Substitutions in an antibody Fv designed against a MarR family regulator

The target was a MarR family transcriptional regulator from Streptomycetaceae.

Target sequence: MLIQASACFGMLYRLDLTKAAMELLSALIERQEPGGEVNASQAELGARVRLSRNSAKTAMSLLESRNLVLRPKDRKYRTYYLHPYVASYASQEDLEEAIEDAAERIEAGELPDITAPVYETAPPKRQSQPLRAVRAAG

Starting Fv, with each chain numbered sequentially: VH: QVQLVQSGAEVKKPGASVKVSCKASGYTFKDYSIHWVRQAPGQGLEWMGYIDAKDGDTKYNEKFRGKATMTSDTSASTAYMELSSLRSDDTAVYYCARDMMTKYDLLYWGQGTTVTVSS VL: DIVMTQSPSTLSASVGDRVTITCKASQDISDELAWYQQKPGKAPKLLISDATKLMSGVPSRFSGSGSGTEFTLTISSLQPDDFATYFCQQTDDLPLTFGQGTKLEIK

Here is the predicted structure of the unmutated complex.
């Protein structure tokens, strides 16, 4: 049985997600290996939640723009990664280590802080980012 | 904290080879790629390629195919780049750098290794 | 290969000046552009990711703008510590390519 970080999951409503994106996120969470690695195609995930190919593409693009889903940079792998704050883990120790590592990566500017919804206007304090088109490229 | 420490400066004669090491610490080595970047004296930066630490797969800038060979030892958290058939125009500083999971941006850099090729 | 063209090659300016460095890509790279600062004898330091995103610990006087094929790095009020060479790099497609660099000299 996998363990999830419930606090960050409870903030998803702030990310302006569509119904389709929430359904696709649920499919990703179902299929993940412990720690957030998902080895499944967009078509497989979309079919799981009864989305057309176009709807699944749009939903995935939205999840990527909100940094809930991370894609490998060279795309040679058919792998999605859930952001560490919404991934599931095999133990409490793994969860705690992953959250600490993620916090360090966020501080370094390497990993986006998904607790900062794109529609909030409080920029300097937390540090960085948004944005949708930028995220779709990465 | 992430750190990349490269091997020391090398002086070589034309025709020799050199192997530069890049030891990584402070992160999970297999989750990232290590890139190599060349800077000839007084010149700009040139991307040479990367090695994916997860499976050892490589991508080379075509300019350096056959000149550079990139390998890694995941158990030692170390990446290597070997330059073969050295010429005087291979004289440069060679950097290793780690990217990000989702982007090619080079966030952490080694201190550089000066390779000097002279007769 | 995507060619990155930086201008100017050398820029002389005084402390307090506003300076702008430009970088042009030979094709549309959307926002896939990084800016690096390099001081003599040191490795480059990533300043800006995705054209506009300032990295942690980089002073707010640095800013980036642009998308598509034309990008700028701006230093709003030049400080002595900003004396360095600046490089843009496209991160859109392999091989990754850098601009030729802009050496910023303080008068």
């Amino acid at each position: 049985m996998l363990i999830q970080a419930s606090a960050c999951f409870g903030m998803l409503y702030r990310l302006d997600l569509t119904k389709a994106a929430m359904e696709l996120l649920s499919a990703l969470i179902e299929r993940q290996e412990p720690g957030g690695e998902v080895n499944a195609s967009q078509a497989e995930l979309g079919a799981r939640v009864r989305l057309s190919r176009n709807s699944a593409k749009t939903a995935m693009s939205l999840l990527e723009s909100r940094n809930l889903v991370l894609r490998p940079k060279d795309r040679k792998y058919r792998t999605y990664y859930l952001h560490p704050y919404v991934a599931s883990y095999a133990s409490q120790e793994d969860l705690e280590e992953a959250i600490e590592d993620a916090a360090e990566r966020i501080e370094a500017g390497e990993l986006p802080d998904i607790t900062a919804p794109v529609y909030e206007t409080a920029p300097p304090k937390r540090q960085s980012q948004p944005l949708r088109a930028v995220r779709a490229a990465g | 904290q992430v750190q990349l420490v490269q091997s020391g400066a090398e002086v070589k004669k034309p025709g020799a080879s050199v192997k530069v090491s890049c030891k990584a610490s402070g992160y999970t080595f297999k989750d990232y790629s290590i890139h190599w970047v060349r800077q000839a004296p007084g010149q700009g930066l040139e991307w040479m390629g990367y090695i994916d630490a997860k499976d050892g797969d490589t991508k080379y800038n075509e300019k350096f195919r056959g000149k550079a060979t990139m390998t890694s030892d995941t158990s030692a958290s170390t990446a290597y780049m070997e330059l073969s058939s050295l010429r005087s125009d291979d004289t440069a500083v060679y950097y290793c750098a780690r990217d990000m999971m989702t982007k090619y941006d080079l966030l952490y850099w080694g201190q550089g290794t000066t390779v000097t090729v002279s007769s | 290969d995507i060619v990155m063209t930086q201008s100017p090659s050398t820029l002389s300016a005084s402390v307090g000046d506003r300076v702008t460095i430009t970088c042009k890509a030979s094709q549309d790279i959307s926002d896939e552009l990084a800016w690096y600062q390099q001081k003599p004898g040191k490795a480059p330091k990533l300043l800006i990711s995705d054209a506009t995103k300032l990295m942690s610990g980089v002073p707010s006087r640095f800013s980036g703008s642009g998308s598509g094929t034309e990008f700028t790095l701006t230093i709003s009020s030049l400080q002595p510590d900003d004396f360095a060479t600046y490089f843009c790099q496209q991160t859109d497609d392999l091989p990754l390519t850098f601009g030729q660099g802009t050496k910023l000299e303080i008068k």

All structures and binding outcomes below were computed, and none was measured by experiment.

The first mutant combined light D50W with light M55V and was predicted to bind far worse than the starting design, which remained the baseline. Within CDR-L2, light M55 had rested against target G109, while light D50 had no consistent partner. The mutant could not be placed reliably on the target, so its contacts were unknown. The shorter valine may have lost the fit against G109, or the bulky tryptophan may have crowded the interface, but their effects could not be separated.

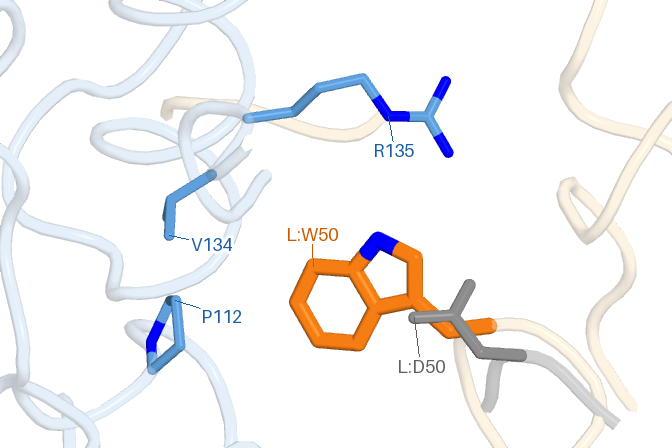
Light D50W is shown with target P112, V134 and R135, with the old side chain in gray, the new one in orange and target residues in blue. Throughout, dashed lines are the polar contacts of just the one model drawn; the text goes by what most predictions agree on, which may be fewer bonds.

Heavy M101F, made together with light D92K, was predicted to strengthen binding. In CDR-H3, heavy M101 had lain against target L70 and Y81, whereas the phenylalanine met P72 and Y81. An aromatic ring offers a broad, flat surface to proline and tyrosine rings, which may explain the gain. Light position 92, in CDR-L3, had no persistent contact before or after, although a contribution from its charge reversal could not be excluded. The Fv also shifted on the target, and heavy D52 lost its salt bridge to target K76. Both substitutions entered the baseline.

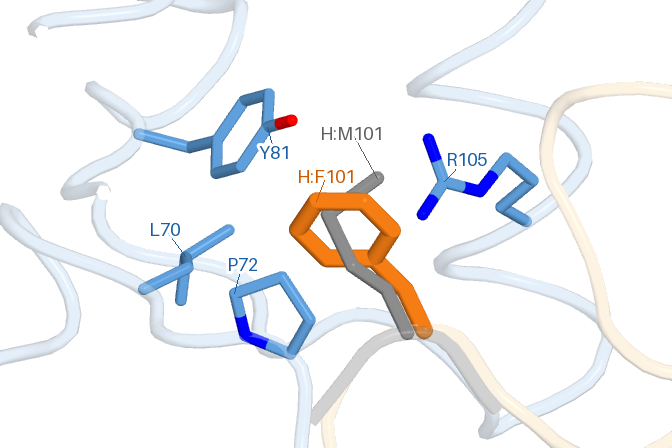
Heavy M101F is shown with target L70, P72, Y81 and R105.

The heavy M100N mutant was predicted to bind worse and was set aside. This CDR-H3 position lay against target E110 with either side chain, so the contacts alone did not explain the loss. Possibly the longer, nonpolar methionine covered the carbon portion of the glutamate more effectively than asparagine did.

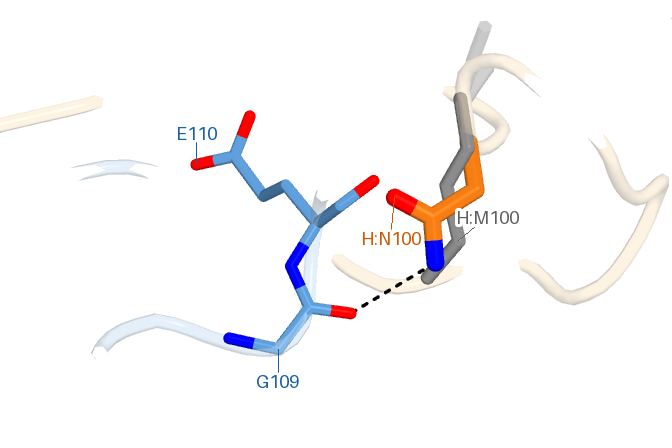
Heavy M100N is shown with target G109 and E110.

Pairing heavy K54E with light E32W weakened predicted binding, and neither was kept. Heavy K54, in CDR-H2, had been near the similarly charged target R75, but the glutamate formed no salt bridge there or any other lasting contact. Light position 32, in CDR-L1, had no regular partner as glutamate or as tryptophan. Removing an apparent repulsion was therefore not enough to improve this mutant, and the contacts left the cause of the decline unclear.

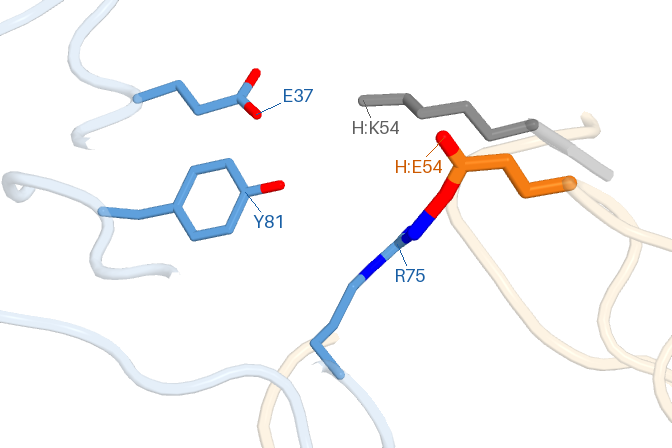
Heavy K54E is shown with target E37, R75 and Y81.

With heavy D52F, predicted binding stayed about the same. The CDR-H2 aspartate had formed a salt bridge with target R75 while sitting close to the negative charge of target D74. Phenylalanine made no sustained contact, although nearby heavy D55 came to rest against target Y77. The lost attraction may have been offset by the relieved repulsion and the new contact. The baseline was retained.

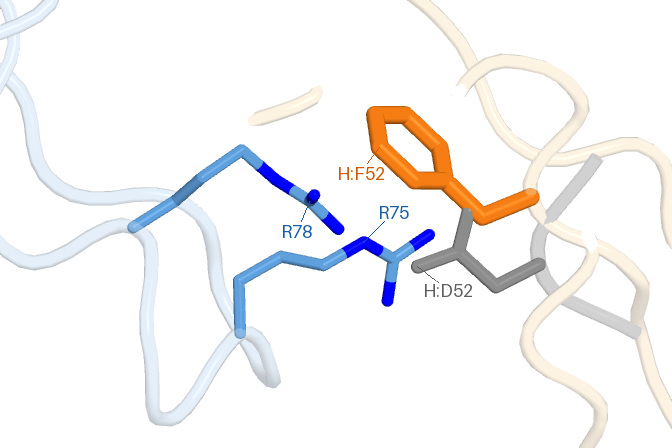
Heavy D52F is shown with target R75 and R78.

Heavy M100H was predicted to weaken binding greatly and was not carried forward. The methionine had contacted target E110, whereas the histidine mutant gave no dependable model of the complex. Taken with the asparagine result, this suggested that the position suited a flexible, nonpolar chain better than a polar amide or a rigid, polar ring.

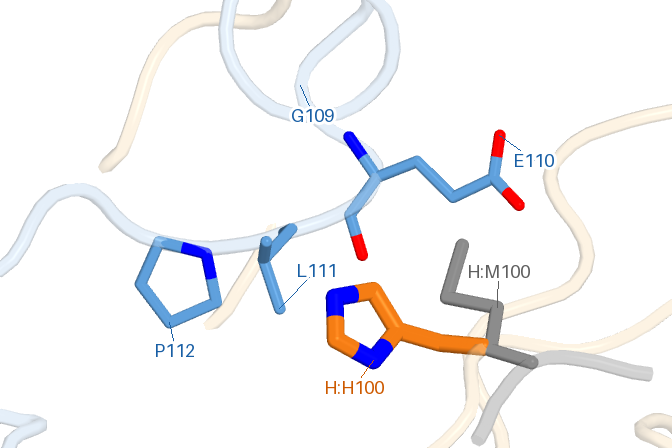
Heavy M100H is shown with target G109, E110, L111 and P112.

The light D93S substitution made no appreciable difference to predicted binding. Neither aspartate nor serine at this CDR-L3 position engaged the target consistently, so the negative charge probably mattered little to the interface. The baseline kept its aspartate.

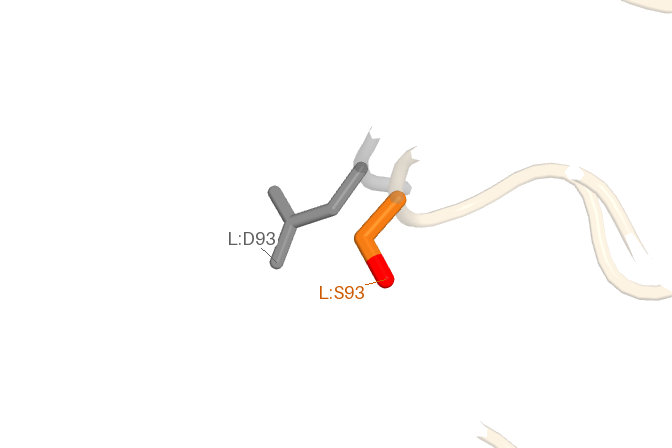
Light D93S is shown, with no target residue near enough to be drawn.

The heavy K54Q mutant was predicted to bind about as well as the baseline, which it did not replace. Glutamine removed the positive charge near target R75 and found no partner of its own, suggesting that the repulsion had cost little. It also implied that the earlier decline with heavy K54E and light E32W came from the added glutamate, the light chain change or both, rather than simply from losing the lysine.

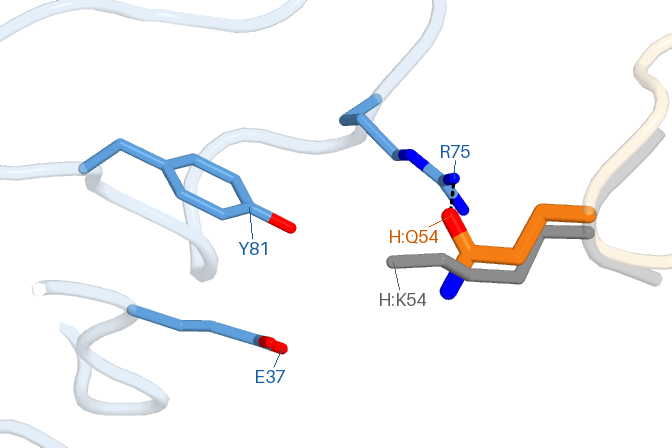
Heavy K54Q is shown with target E37, R75 and Y81.

A mutant carrying heavy D31Q and heavy K103Y was predicted to bind much worse and was discarded. Heavy D31 in CDR-H1 had only grazed target R75, and heavy K103 in CDR-H3 had been just as marginal against target K73. No trustworthy binding arrangement emerged for the mutant, and those faint contacts did not account for so large a loss. Either residue may have helped to shape its loop.

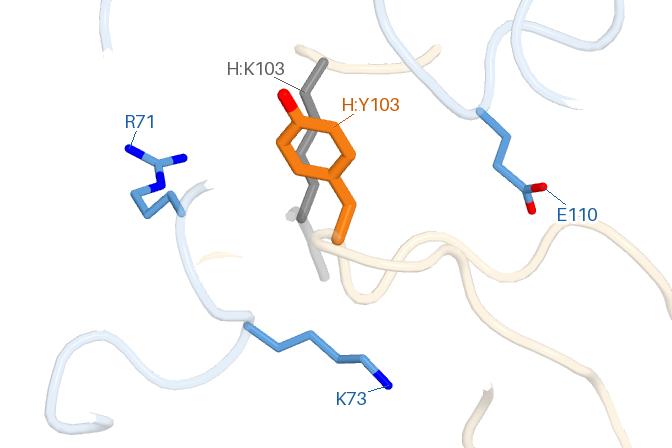
Heavy K103Y is shown with target R71, K73 and E110.

Heavy Y32M was predicted to strengthen binding and joined the baseline. The CDR-H1 tyrosine had formed a hydrogen bond with target R105, while the methionine only brushed R105 and E110. The gain belonged to this single substitution, yet the contacts offered no clear reason for it. One possibility was that a slimmer, more flexible side chain let neighboring residues settle more comfortably against the target.

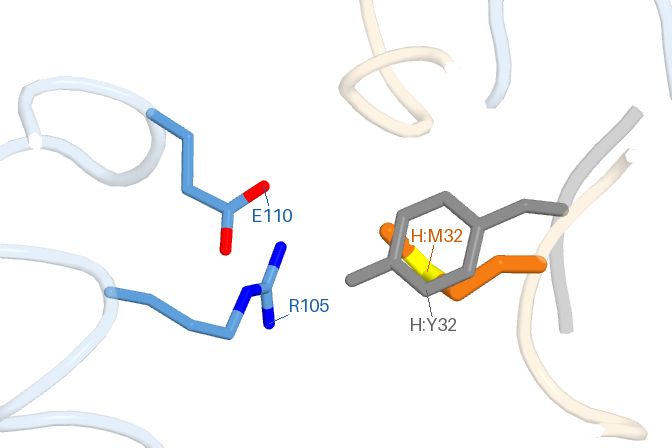
Heavy Y32M is shown with target R105 and E110.

Introducing heavy Y104K and heavy L107K together sharply weakened predicted binding, so the baseline stood. In CDR-H3, heavy Y104 had lain across target K73 and D74, and heavy L107 against target E110. Lysines could in principle pair with those acidic residues, but the mutant's position on the target was too uncertain to assign contacts. Aromatic and nonpolar surface may have mattered more than charge pairing, and a lysine at heavy 104 may also have been repelled by target K73.

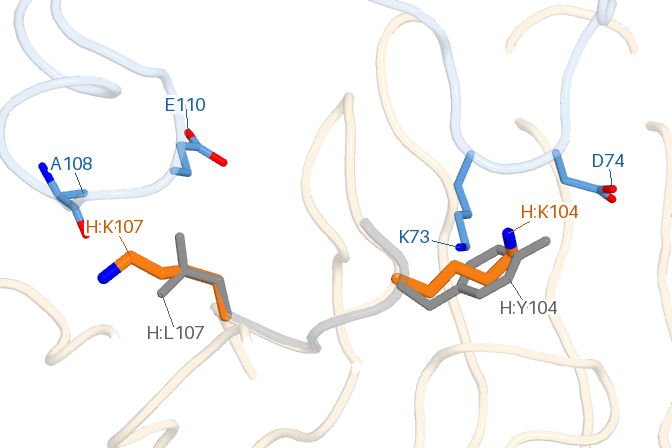
Heavy Y104K and heavy L107K are overlaid on the earlier design's pose, with target K73, D74, A108 and E110.

The single mutant heavy Y104D was predicted to bind far worse and was dropped. The aspartate stayed against target K73 and formed a salt bridge with it, but no longer touched D74. Meanwhile, light E32 lost the salt bridge it had with target K73 in this baseline. Heavy D55 gained a hydrogen bond to target Y77, and heavy D57 paired with target K76 while approaching the like charge of D74. These new polar contacts evidently did not compensate. Mutants with either charge at heavy 104 had fared poorly, consistent with a need for the tyrosine's broad ring, though only this one isolated the position.

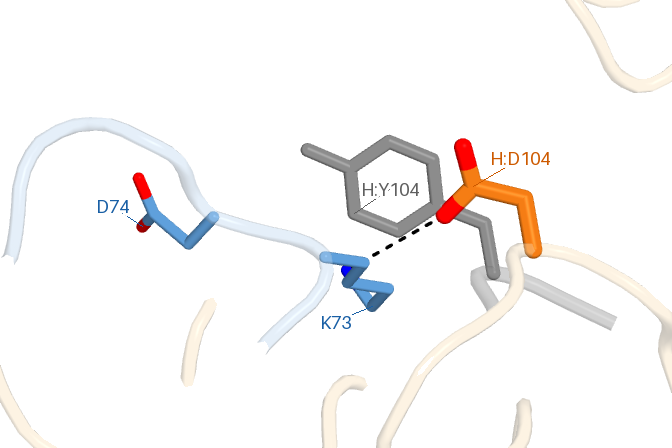
Heavy Y104D is shown with target K73 and D74.

Heavy D99I combined with heavy T102I was predicted to weaken binding, and both CDR-H3 substitutions were left out. Heavy D99 had skimmed target E110, and its replacement added only glancing contacts with K73 and D74. At heavy 102, isoleucine preserved the threonine's contact with target L70 and also reached P112. Heavy F101 gained contact with target L70 and heavy Y108 a hydrogen bond to target E110, but light S56 lost its hydrogen bond to the backbone of target E107. That loss, or strain from the bulkier side chains in the loop, may have outweighed the extra nonpolar contact.

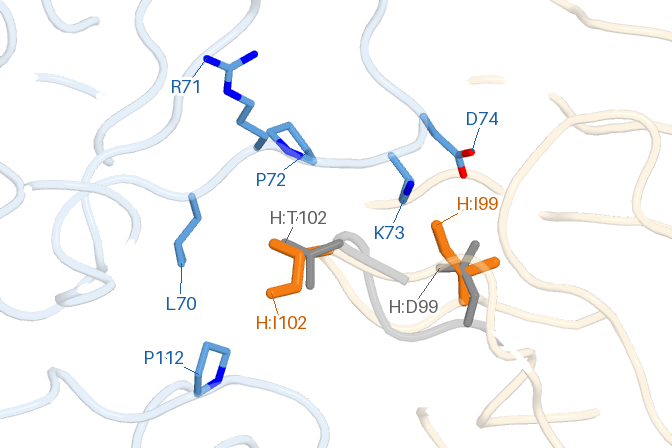
Heavy T102I and heavy D99I are shown with target L70, R71, P72, K73, D74 and P112.

The heavy Y50R mutant was predicted to bind better and became the baseline. The CDR-H2 tyrosine had leaned on target D74 and formed a hydrogen bond with it, and arginine replaced these contacts with a salt bridge, despite lying near the positive target K76. Heavy D52 gained a hydrogen bond to target Y77, and heavy D57 settled against target K76, close to the like charge of D74. The arginine plausibly helped both by pairing with target D74 and by tempering its repulsion from the loop's aspartates.

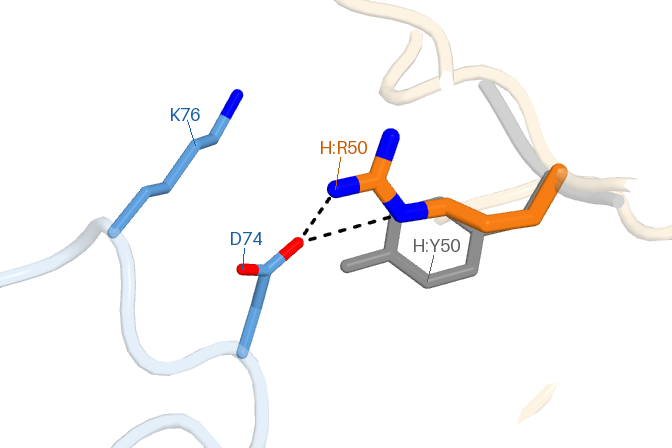
Heavy Y50R is shown with target D74 and K76.

This mutant was the best design overall, carrying heavy Y32M, heavy Y50R, heavy M101F and light D92K. It was predicted to bind far better than the starting Fv, with moderate confidence in the modelled interface.

Final sequence: VH: QVQLVQSGAEVKKPGASVKVSCKASGYTFKDMSIHWVRQAPGQGLEWMGRIDAKDGDTKYNEKFRGKATMTSDTSASTAYMELSSLRSDDTAVYYCARDMFTKYDLLYWGQGTTVTVSS VL: DIVMTQSPSTLSASVGDRVTITCKASQDISDELAWYQQKPGKAPKLLISDATKLMSGVPSRFSGSGSGTEFTLTISSLQPDDFATYFCQQTKDLPLTFGQGTKLEIK

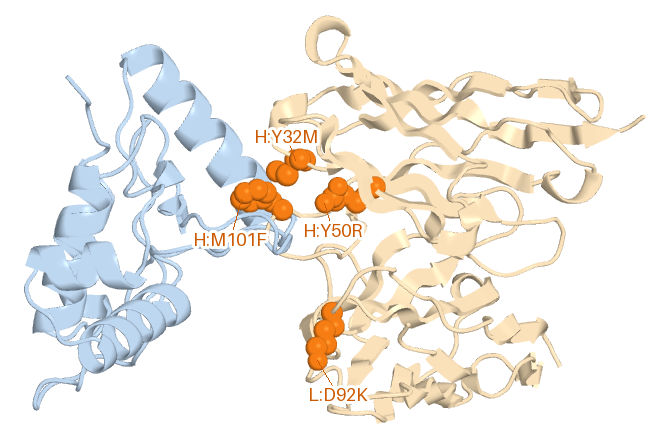
The whole final complex is shown with the target in pale blue, the Fv in pale orange and the side chains that differ from the start as orange spheres.

Overall, the predictions favored an interface carried mainly by the heavy chain, with aromatic and nonpolar side chains in CDR-H3. These were phenylalanine at heavy 101 against target P72 and Y81, tyrosine at heavy 104 against target K73, and methionine at heavy 100 and leucine at heavy 107 against target E110. The evidence was firmest for heavy 100 and 104, because 101 and 107 changed only in double mutants. Beside target R105, methionine was preferred to tyrosine at heavy 32.

Around these contacts, the predictions favored complementary charges, most clearly arginine at heavy 50 opposite target D74. The final model also paired heavy D52, D55 and D57 with target K76, heavy K54 with target E37, heavy R98 with target E110, and light E32 with target K73, although heavy 52 and 54 had each tolerated an uncharged replacement in an earlier baseline. The changes to avoid were asparagine or histidine at heavy 100, a charge in place of the ring at heavy 104, and paired isoleucines at heavy 99 and 102. Double substitutions at light 50 and 55 or heavy 31 and 103 also carried large predicted losses, so sparse contact with the target did not make a position safe to change.